# Side-chain changes in a nanobody designed against a HigA antidote protein

The target was an addiction module antidote protein of the HigA family, from unclassified Xanthomonadales.

Target sequence: MATINKQRPPVHPGDILAEEFLLPMHMSQYRLAKECQMSPRHVNELVKRLRAVTAPTALALGKFFGVDPQWWMNLQSHYELELARRSTVVAKKVARVKPFANAA

Starting nanobody, numbered sequentially rather than by an antibody scheme: QVQLVESGGGLVQAGDSLRLSCAASGRTDDSFRIGWFRQAPGKERERVASIFIPIGRTDYADSVKGRFTISRDNAKRTLYLQMNTLKPEDTAVYYCAANDYYDYEYWGQGTQVTVSS

Predicted structure:
């Protein structure tokens, strides 16, 4: 069954941070901010999907939670790509791009 | 893409044990959660056990805590569910499933477990 009648938003790293780390660990955004040398606003914006995970943030989260920082960066890149795939504006622009099949 | 194939189901008596296996192939790097679900006739599919891959955290449904153990052999790309002290109410089709970063989940075709009194 490949057809989907309802489309969910792409998974943001902030969703994973909130649902798989903060919630199960009963950890506040304030404590996470303190432990990871980030402002509470920065953490709140991550959780609300308003801020991207950058490399410095990935390093901090990775060290604190014991997760490879690359994993956080992969979440971010997958989110950005999926969001772009769902954009009709981006799709129209990409449709005009021709493959570099005859480079040789 | 991820392909999941379950095995190990069967007919057993109450109190017996079974071990389910789920062989995973394809791009497993994109998955962040893998686990077992089950669906009994006339009931909705429910989560039985799962592993949040990045930190290895396991989660269990209350109905199976202490009886079922989920584990993963990274070298073999295989997920296991050890089911001990089986009860008739554990009768269901058991599915292996994985979540990735997209809207879709990957599901196996399921393996039947039947526990008779």
């Amino acid at each position: 069954m490949a057809t989907i009648n309802k489309q969910r938003p792409p998974v943001h790293p902030g969703d994973i941070l909130a649902e798989e780390f903060l919630l199960p660990m009963h950890m506040s955004q304030y404590r996470l901010a303190k432990e990871c040398q980030m402002s509470p606003r920065h953490v709140n914006e991550l959780v609300k999907r308003l801020r991207a995970v950058t490399a410095p943030t990935a390093l901090a989260l990775g060290k604190f939670f014991g997760v490879d920082p690359q994993w956080w960066m992969n979440l971010q890149s997958h989110y950005e790509l999926e969001l772009a795939r769902r954009s009709t504006v981006v799709a129209k622009k990409v449709a005009r791009v021709k493959p570099f099949a005859n480079a040789a | 893409q991820v392909q999941l194939v379950e095995s190990g189901g069967g007919l057993v008596q109450a109190g017996d044990s079974l071990r389910l296996s789920c062989a995973a192939s394809g791009r497993t790097d994109d998955s962040f959660r893998i686990g077992w679900f089950r669906q009994a006739p006339g009931k909705e599919r429910e989560r039985v056990a799962s592993i949040f891959i990045p930190i290895g955290r396991t989660d269990y449904a209350d109905s199976v805590k202490g009886r079922f153990t989920i584990s993963r052999d990274n070298a073999k790309r295989t997920l296991y569910l050890q089911m001990n002290t089986l009860k008739p109410e554990d009768t269901a089709v058991y599915y292996c499933a994985a979540n990735d970063y997209y809207d879709y989940e990957y599901w196996g075709q399921g393996t039947q477990v039947t526990v008779s009194s």

All structures and outcomes were computed predictions, not experimental measurements.

## 1. D103->G

D103->G left the ranking essentially unchanged, so the starting design remained the template. In CDR3, the aspartate had rested against target R8, whereas glycine formed a backbone-to-backbone hydrogen bond with it. The binder shifted and gained contacts with target V11 and R86, without net benefit.

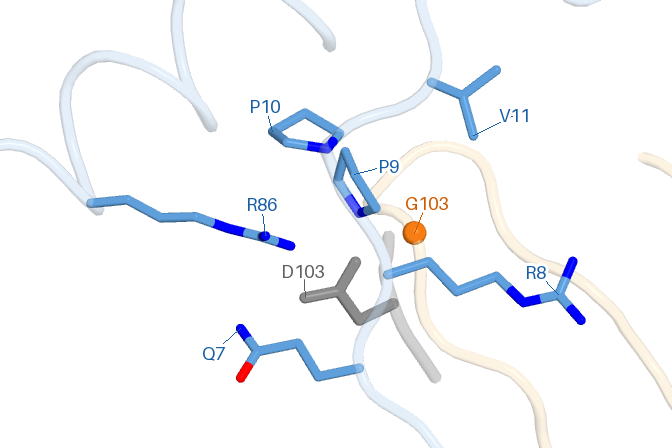
D103->G near target R8, V11 and R86, with the old side chain gray, the new residue orange and target residues blue. Throughout, dashed lines are the polar contacts of just the one model drawn; only those that persist from model to model count as bonds in the text.

## 2. F32->M + P54->S

F32->M + P54->S ranked far worse. Binder F32 in CDR1 had touched target I16, and P54 in CDR2 had touched target V67 and W71. The variant could not be placed reliably, perhaps because one or both rings had helped seat the loops on this hydrophobic surface.

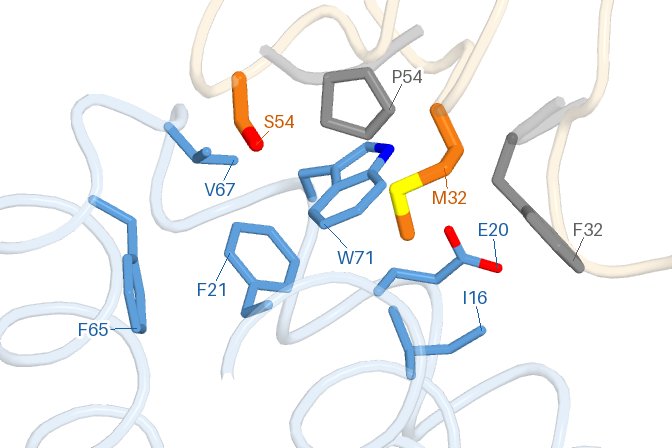
F32->M + P54->S beside target I16, V67 and W71.

## 3. D30->G + F52->L + I55->V

The predicted effect of D30->G + F52->L + I55->V was strongly negative. Binder D30 in CDR1 had lacked a steady partner, but in CDR2, F52 had covered target I16, E20, F21 and W71, and I55 had met F21. No dependable binding geometry emerged, possibly because the smaller side chains underfilled this patch.

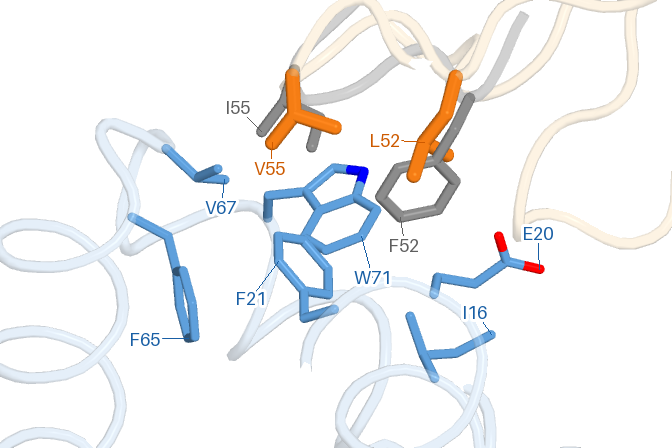
F52->L + I55->V with target I16, E20, F21 and W71.

## 4. N99->R + Y101->M + D103->G

With N99->R + Y101->M + D103->G, the modelled interface improved, and this CDR3 variant became the template. Methionine gave up the tyrosine's hydrogen bond to target W71 but lay against W71, L75 and H78, a plausible setting for a flexible nonpolar chain. Binder G103 again bonded to the backbone of target R8, while position 99, previously without steady contact, brought a like charge near that arginine.

The binder shifted, adding contacts with target Q7, V11 and R86. Since G103 alone had been neutral, the gain probably required at least one of the other changes.

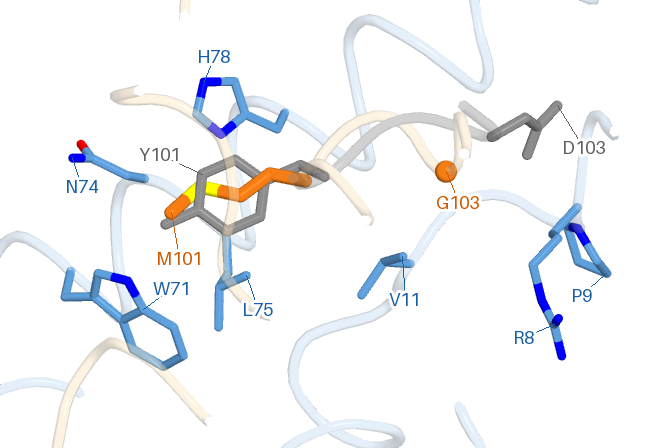
Y101->M + D103->G among target R8, W71, L75 and H78.

## 5. R33->W + R57->L

R33->W + R57->L was expected to be a much weaker binder. Both arginines, in CDR1 and CDR2 respectively, had formed salt bridges with target E20, and R57 had also bonded to its backbone. The variant found no reliable placement, plausibly because hydrophobic replacements could not balance that negative charge.

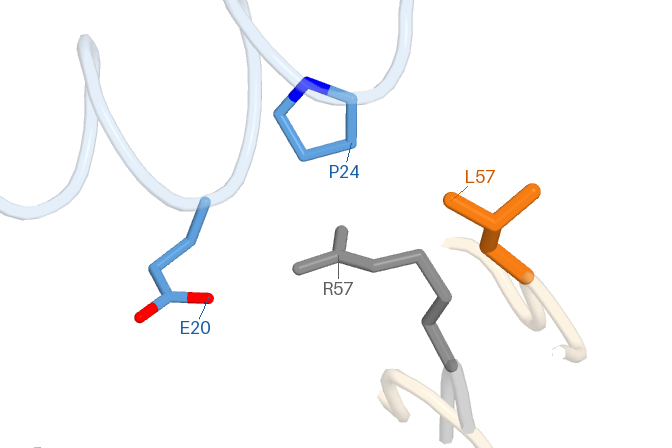
R57->L next to target E20 and P24.

## 6. F32->Y

F32->Y ranked better and was carried forward. Tyrosine preserved the CDR1 ring's packing against target V11 and I16, while binder Y104 lost its hydrogen bond to target Q7. The added hydroxyl had no evident partner, so the contacts did not explain the gain.

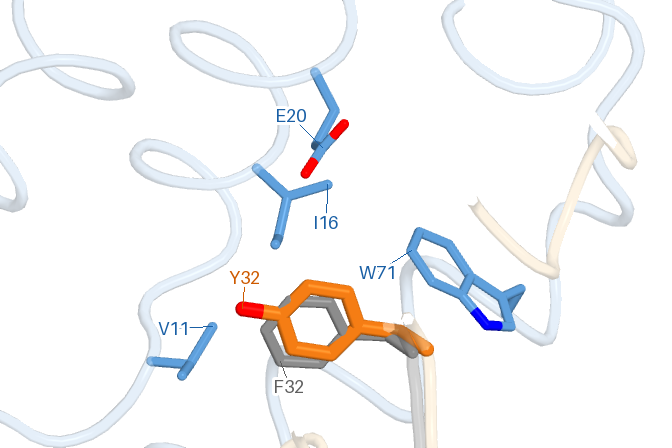
F32->Y alongside target V11 and I16.

## 7. P54->V + M101->I

The modelled interface deteriorated with P54->V + M101->I. Valine touched target V67 as well as W71, but isoleucine kept only target L75 and H78, losing W71 and N74. Binder D30 also lost a hydrogen bond it now made to target H78, and Y102 left target E82. Isoleucine's shorter reach may have contributed.

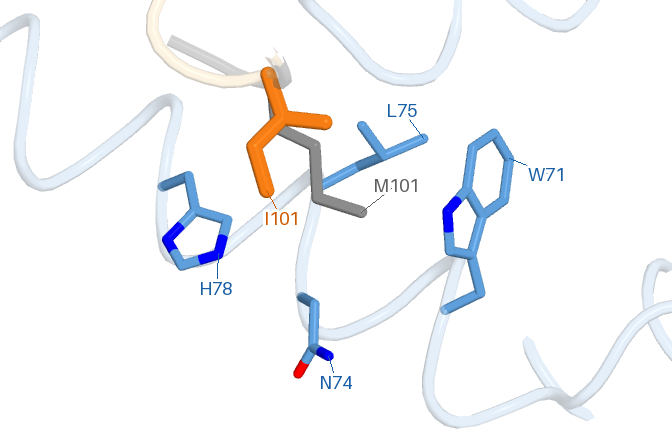
M101->I facing target W71, N74, L75 and H78.

## 8. R57->Y + R99->Y

R57->Y + R99->Y had a negative predicted effect. Binder Y57 lay against target P24 without the arginine's salt bridge and hydrogen bond to E20, and binder Y99 only grazed target R8. Any relief of charge repulsion was apparently outweighed by the lost contacts.

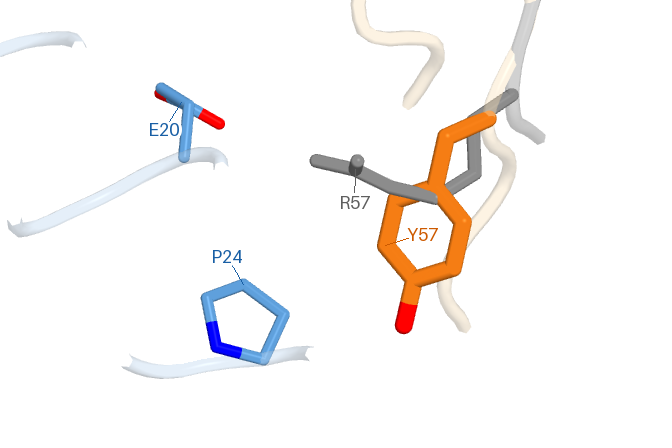
R57->Y near target E20 and P24.

## 9. F52->W + Y102->L

F52->W + Y102->L ranked far worse. Tryptophan retained the phenylalanine's partners and added a hydrogen bond to target E20, while leucine in CDR3 kept target H78 but lost E82. These modest differences did not account for so large a decline, and neither change could be blamed individually.

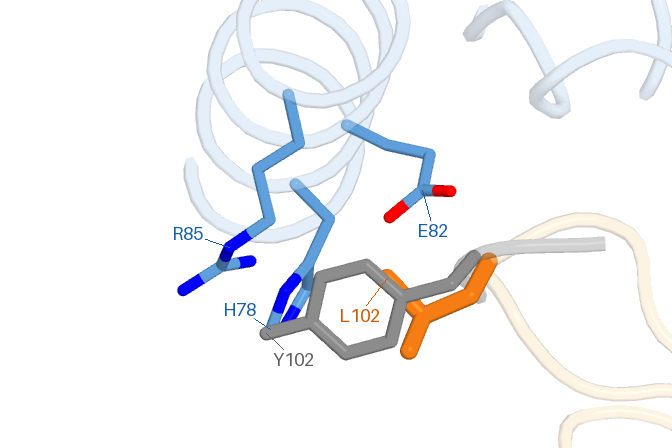
Y102->L with target H78, E82 and R85.

## 10. F52->L

F52->L alone was expected to give a weaker binder. Leucine still touched target E20 and F21 but no longer I16 or W71, and binder R57 lost its salt bridge. Binder Y32 traded target V11 for E20 and W71. The phenyl ring seemed to span the patch in a way leucine could not.

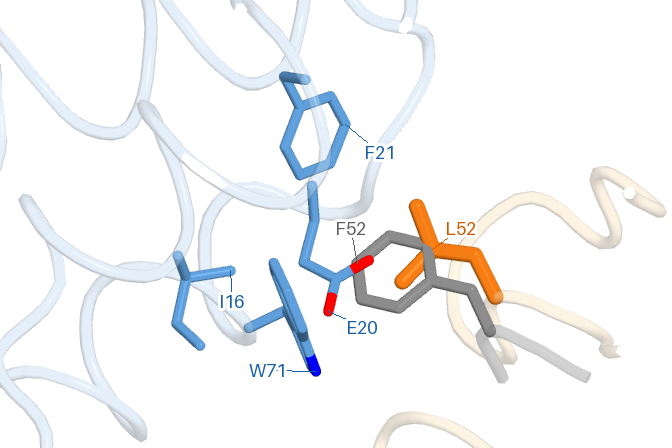
F52->L amid target I16, E20, F21 and W71.

## 11. P54->W + M101->L

For P54->W + M101->L, the predicted effect was negative. Tryptophan reached beyond target W71 to I16, F21, W72 and L75. Binder L101 gained a backbone hydrogen bond with target V11 but lost W71 and N74, and binder F52 also left W71. The bulky indole may have displaced useful packing.

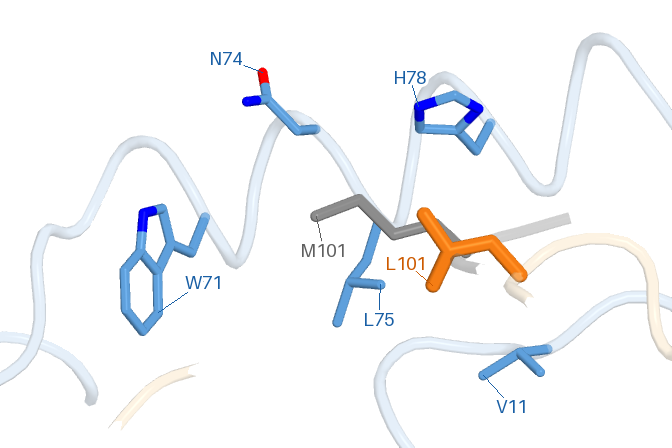
M101->L beside target V11, W71, N74, L75 and H78.

## 12. Y32->R + R57->D

Y32->R + R57->D made the modelled interface deteriorate sharply. Binder R32 formed a salt bridge with target E20 but lost V11, while D57 made no steady contact, perhaps repelled by E20. The binder shifted, separating F52 from target I16 and M101 from target H78. The new salt bridge evidently did not compensate.

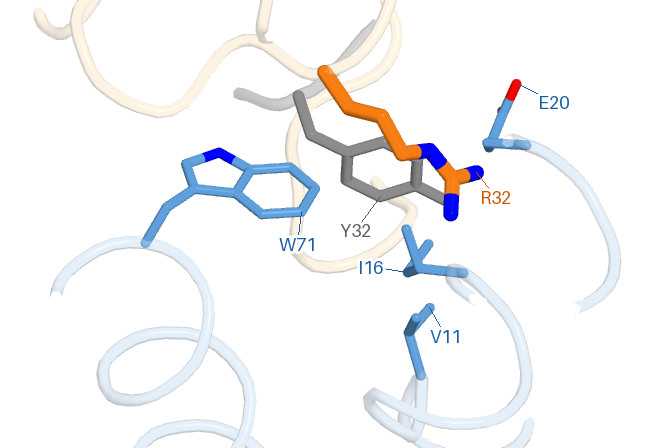
Y32->R near target V11, I16 and E20.

## 13. Y102->S + E105->D

Y102->S + E105->D was expected to be a stronger binder and became the template. Serine exchanged the tyrosine's packing against target H78 and E82 for a hydrogen bond to H78. Also in CDR3, the shorter D105 stayed against target R8 but lost the glutamate's salt bridge. A small polar group may suit H78, although neither change was tested alone.

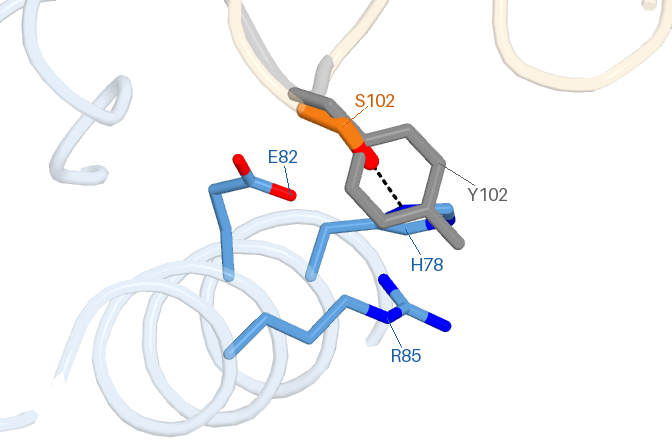
Y102->S facing target H78, E82 and R85.

## 14. F52->L

On the new template, F52->L ranked far worse. Leucine again held target E20 and F21 while losing I16 and W71. Seeing the same loss in another background strengthened the inference that the CDR2 ring mattered for bridging these residues.

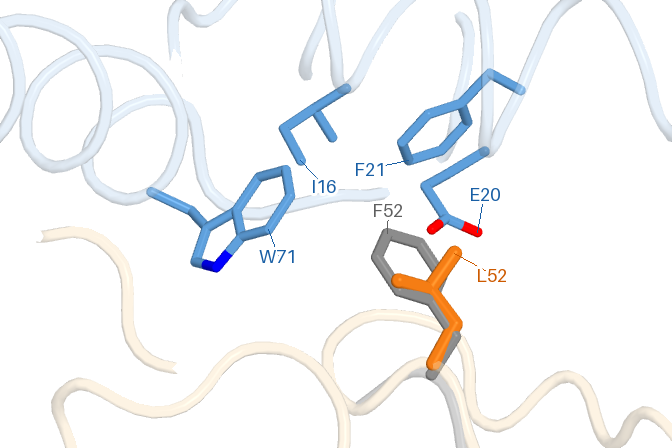
F52->L with target I16, E20, F21 and W71.

## 15. M101->I

By itself, M101->I had a negative predicted effect. Isoleucine kept target L75 and H78 but lost W71 and N74, and binder D30 and R57 lost packing against target H78 and P24, respectively. Methionine's longer, unbranched chain probably followed this target helix more closely.

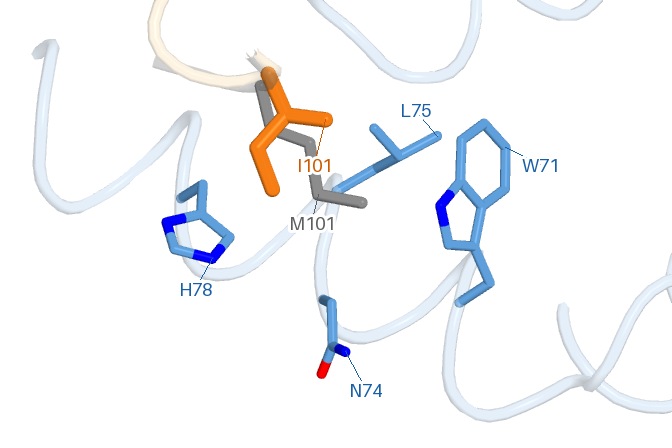
M101->I alongside target W71, N74, L75 and H78.

## 16. I55->M + M101->L

The modelled interface deteriorated greatly with I55->M + M101->L. Binder M55 kept target F21 and added V67, while L101 gained packing and a backbone hydrogen bond with target V11. Leucine again missed target W71 and N74, a possible cost, though the contacts left the size of the decline unexplained.

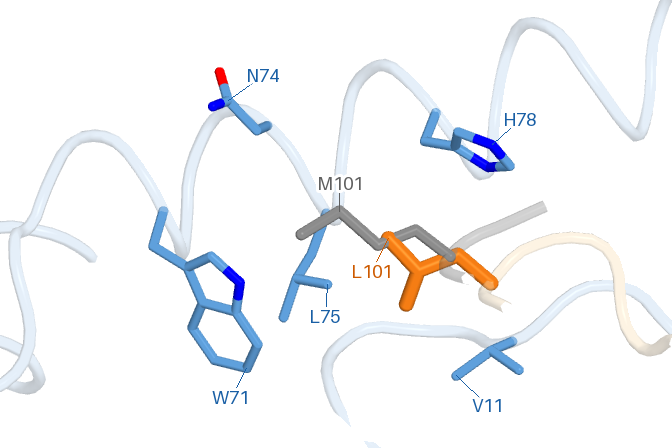
M101->L among target V11, W71, N74, L75 and H78.

## 17. F52->P + S102->I

F52->P + S102->I was expected to be a far weaker binder. It removed both the ring that had covered target I16, E20, F21 and W71 and the hydroxyl that had bonded to target H78. Either loss could have mattered, but no trustworthy arrangement of the complex was obtained.

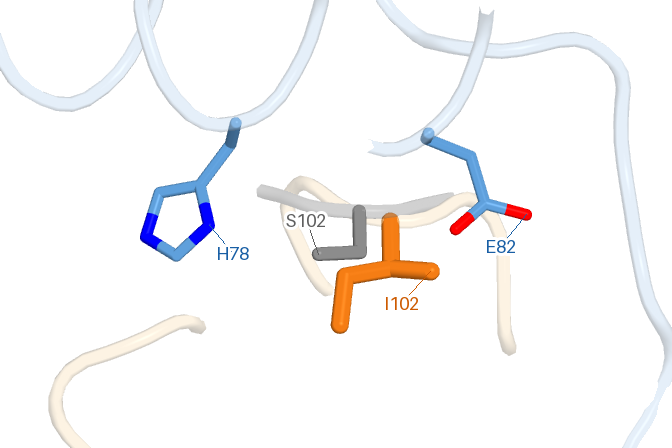
S102->I next to target H78 and E82.

## The final design and the target's preferences

Variant 13 was the best overall, carrying F32->Y + N99->R + Y101->M + Y102->S + D103->G + E105->D. It ranked far better than the start, and its interface was predicted with moderate confidence.

Final sequence: QVQLVESGGGLVQAGDSLRLSCAASGRTDDSYRIGWFRQAPGKERERVASIFIPIGRTDYADSVKGRFTISRDNAKRTLYLQMNTLKPEDTAVYYCAARDMSGYDYWGQGTQVTVSS

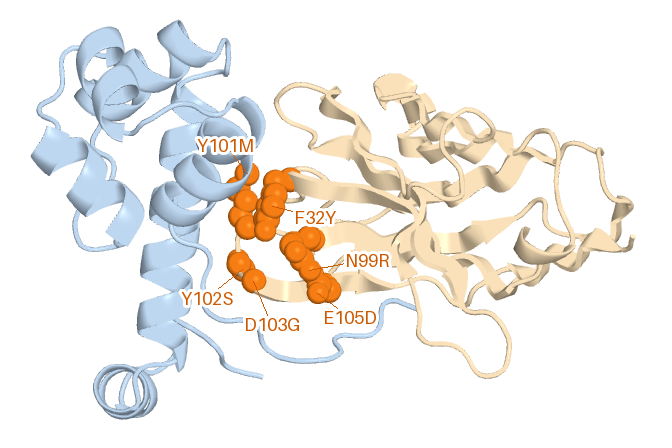
The final complex, with the target pale blue, the binder pale orange and side chains differing from the start as orange spheres.

The predictions favored a binder that covered the target's hydrophobic surface and met its E20 with positive charge. This meant phenylalanine at binder position 52 across target I16, F21 and W71, flanked by P54 and I55; tyrosine at 32 against target V11 and I16; and arginines at 33 and 57 for the salt bridges. In CDR3, they favored methionine at 101, reaching from target W71 to H78. Serine at 102, bonded to target H78, and binder R99, G103 and D105 around target R8 were favored only as parts of combinations.

The predictions argued against shrinking F52, putting branched side chains at 101 or replacing the arginines facing target E20. Variants with tryptophan at 52 or 54 also ranked worse despite new contacts, so added contact alone was a poor guide.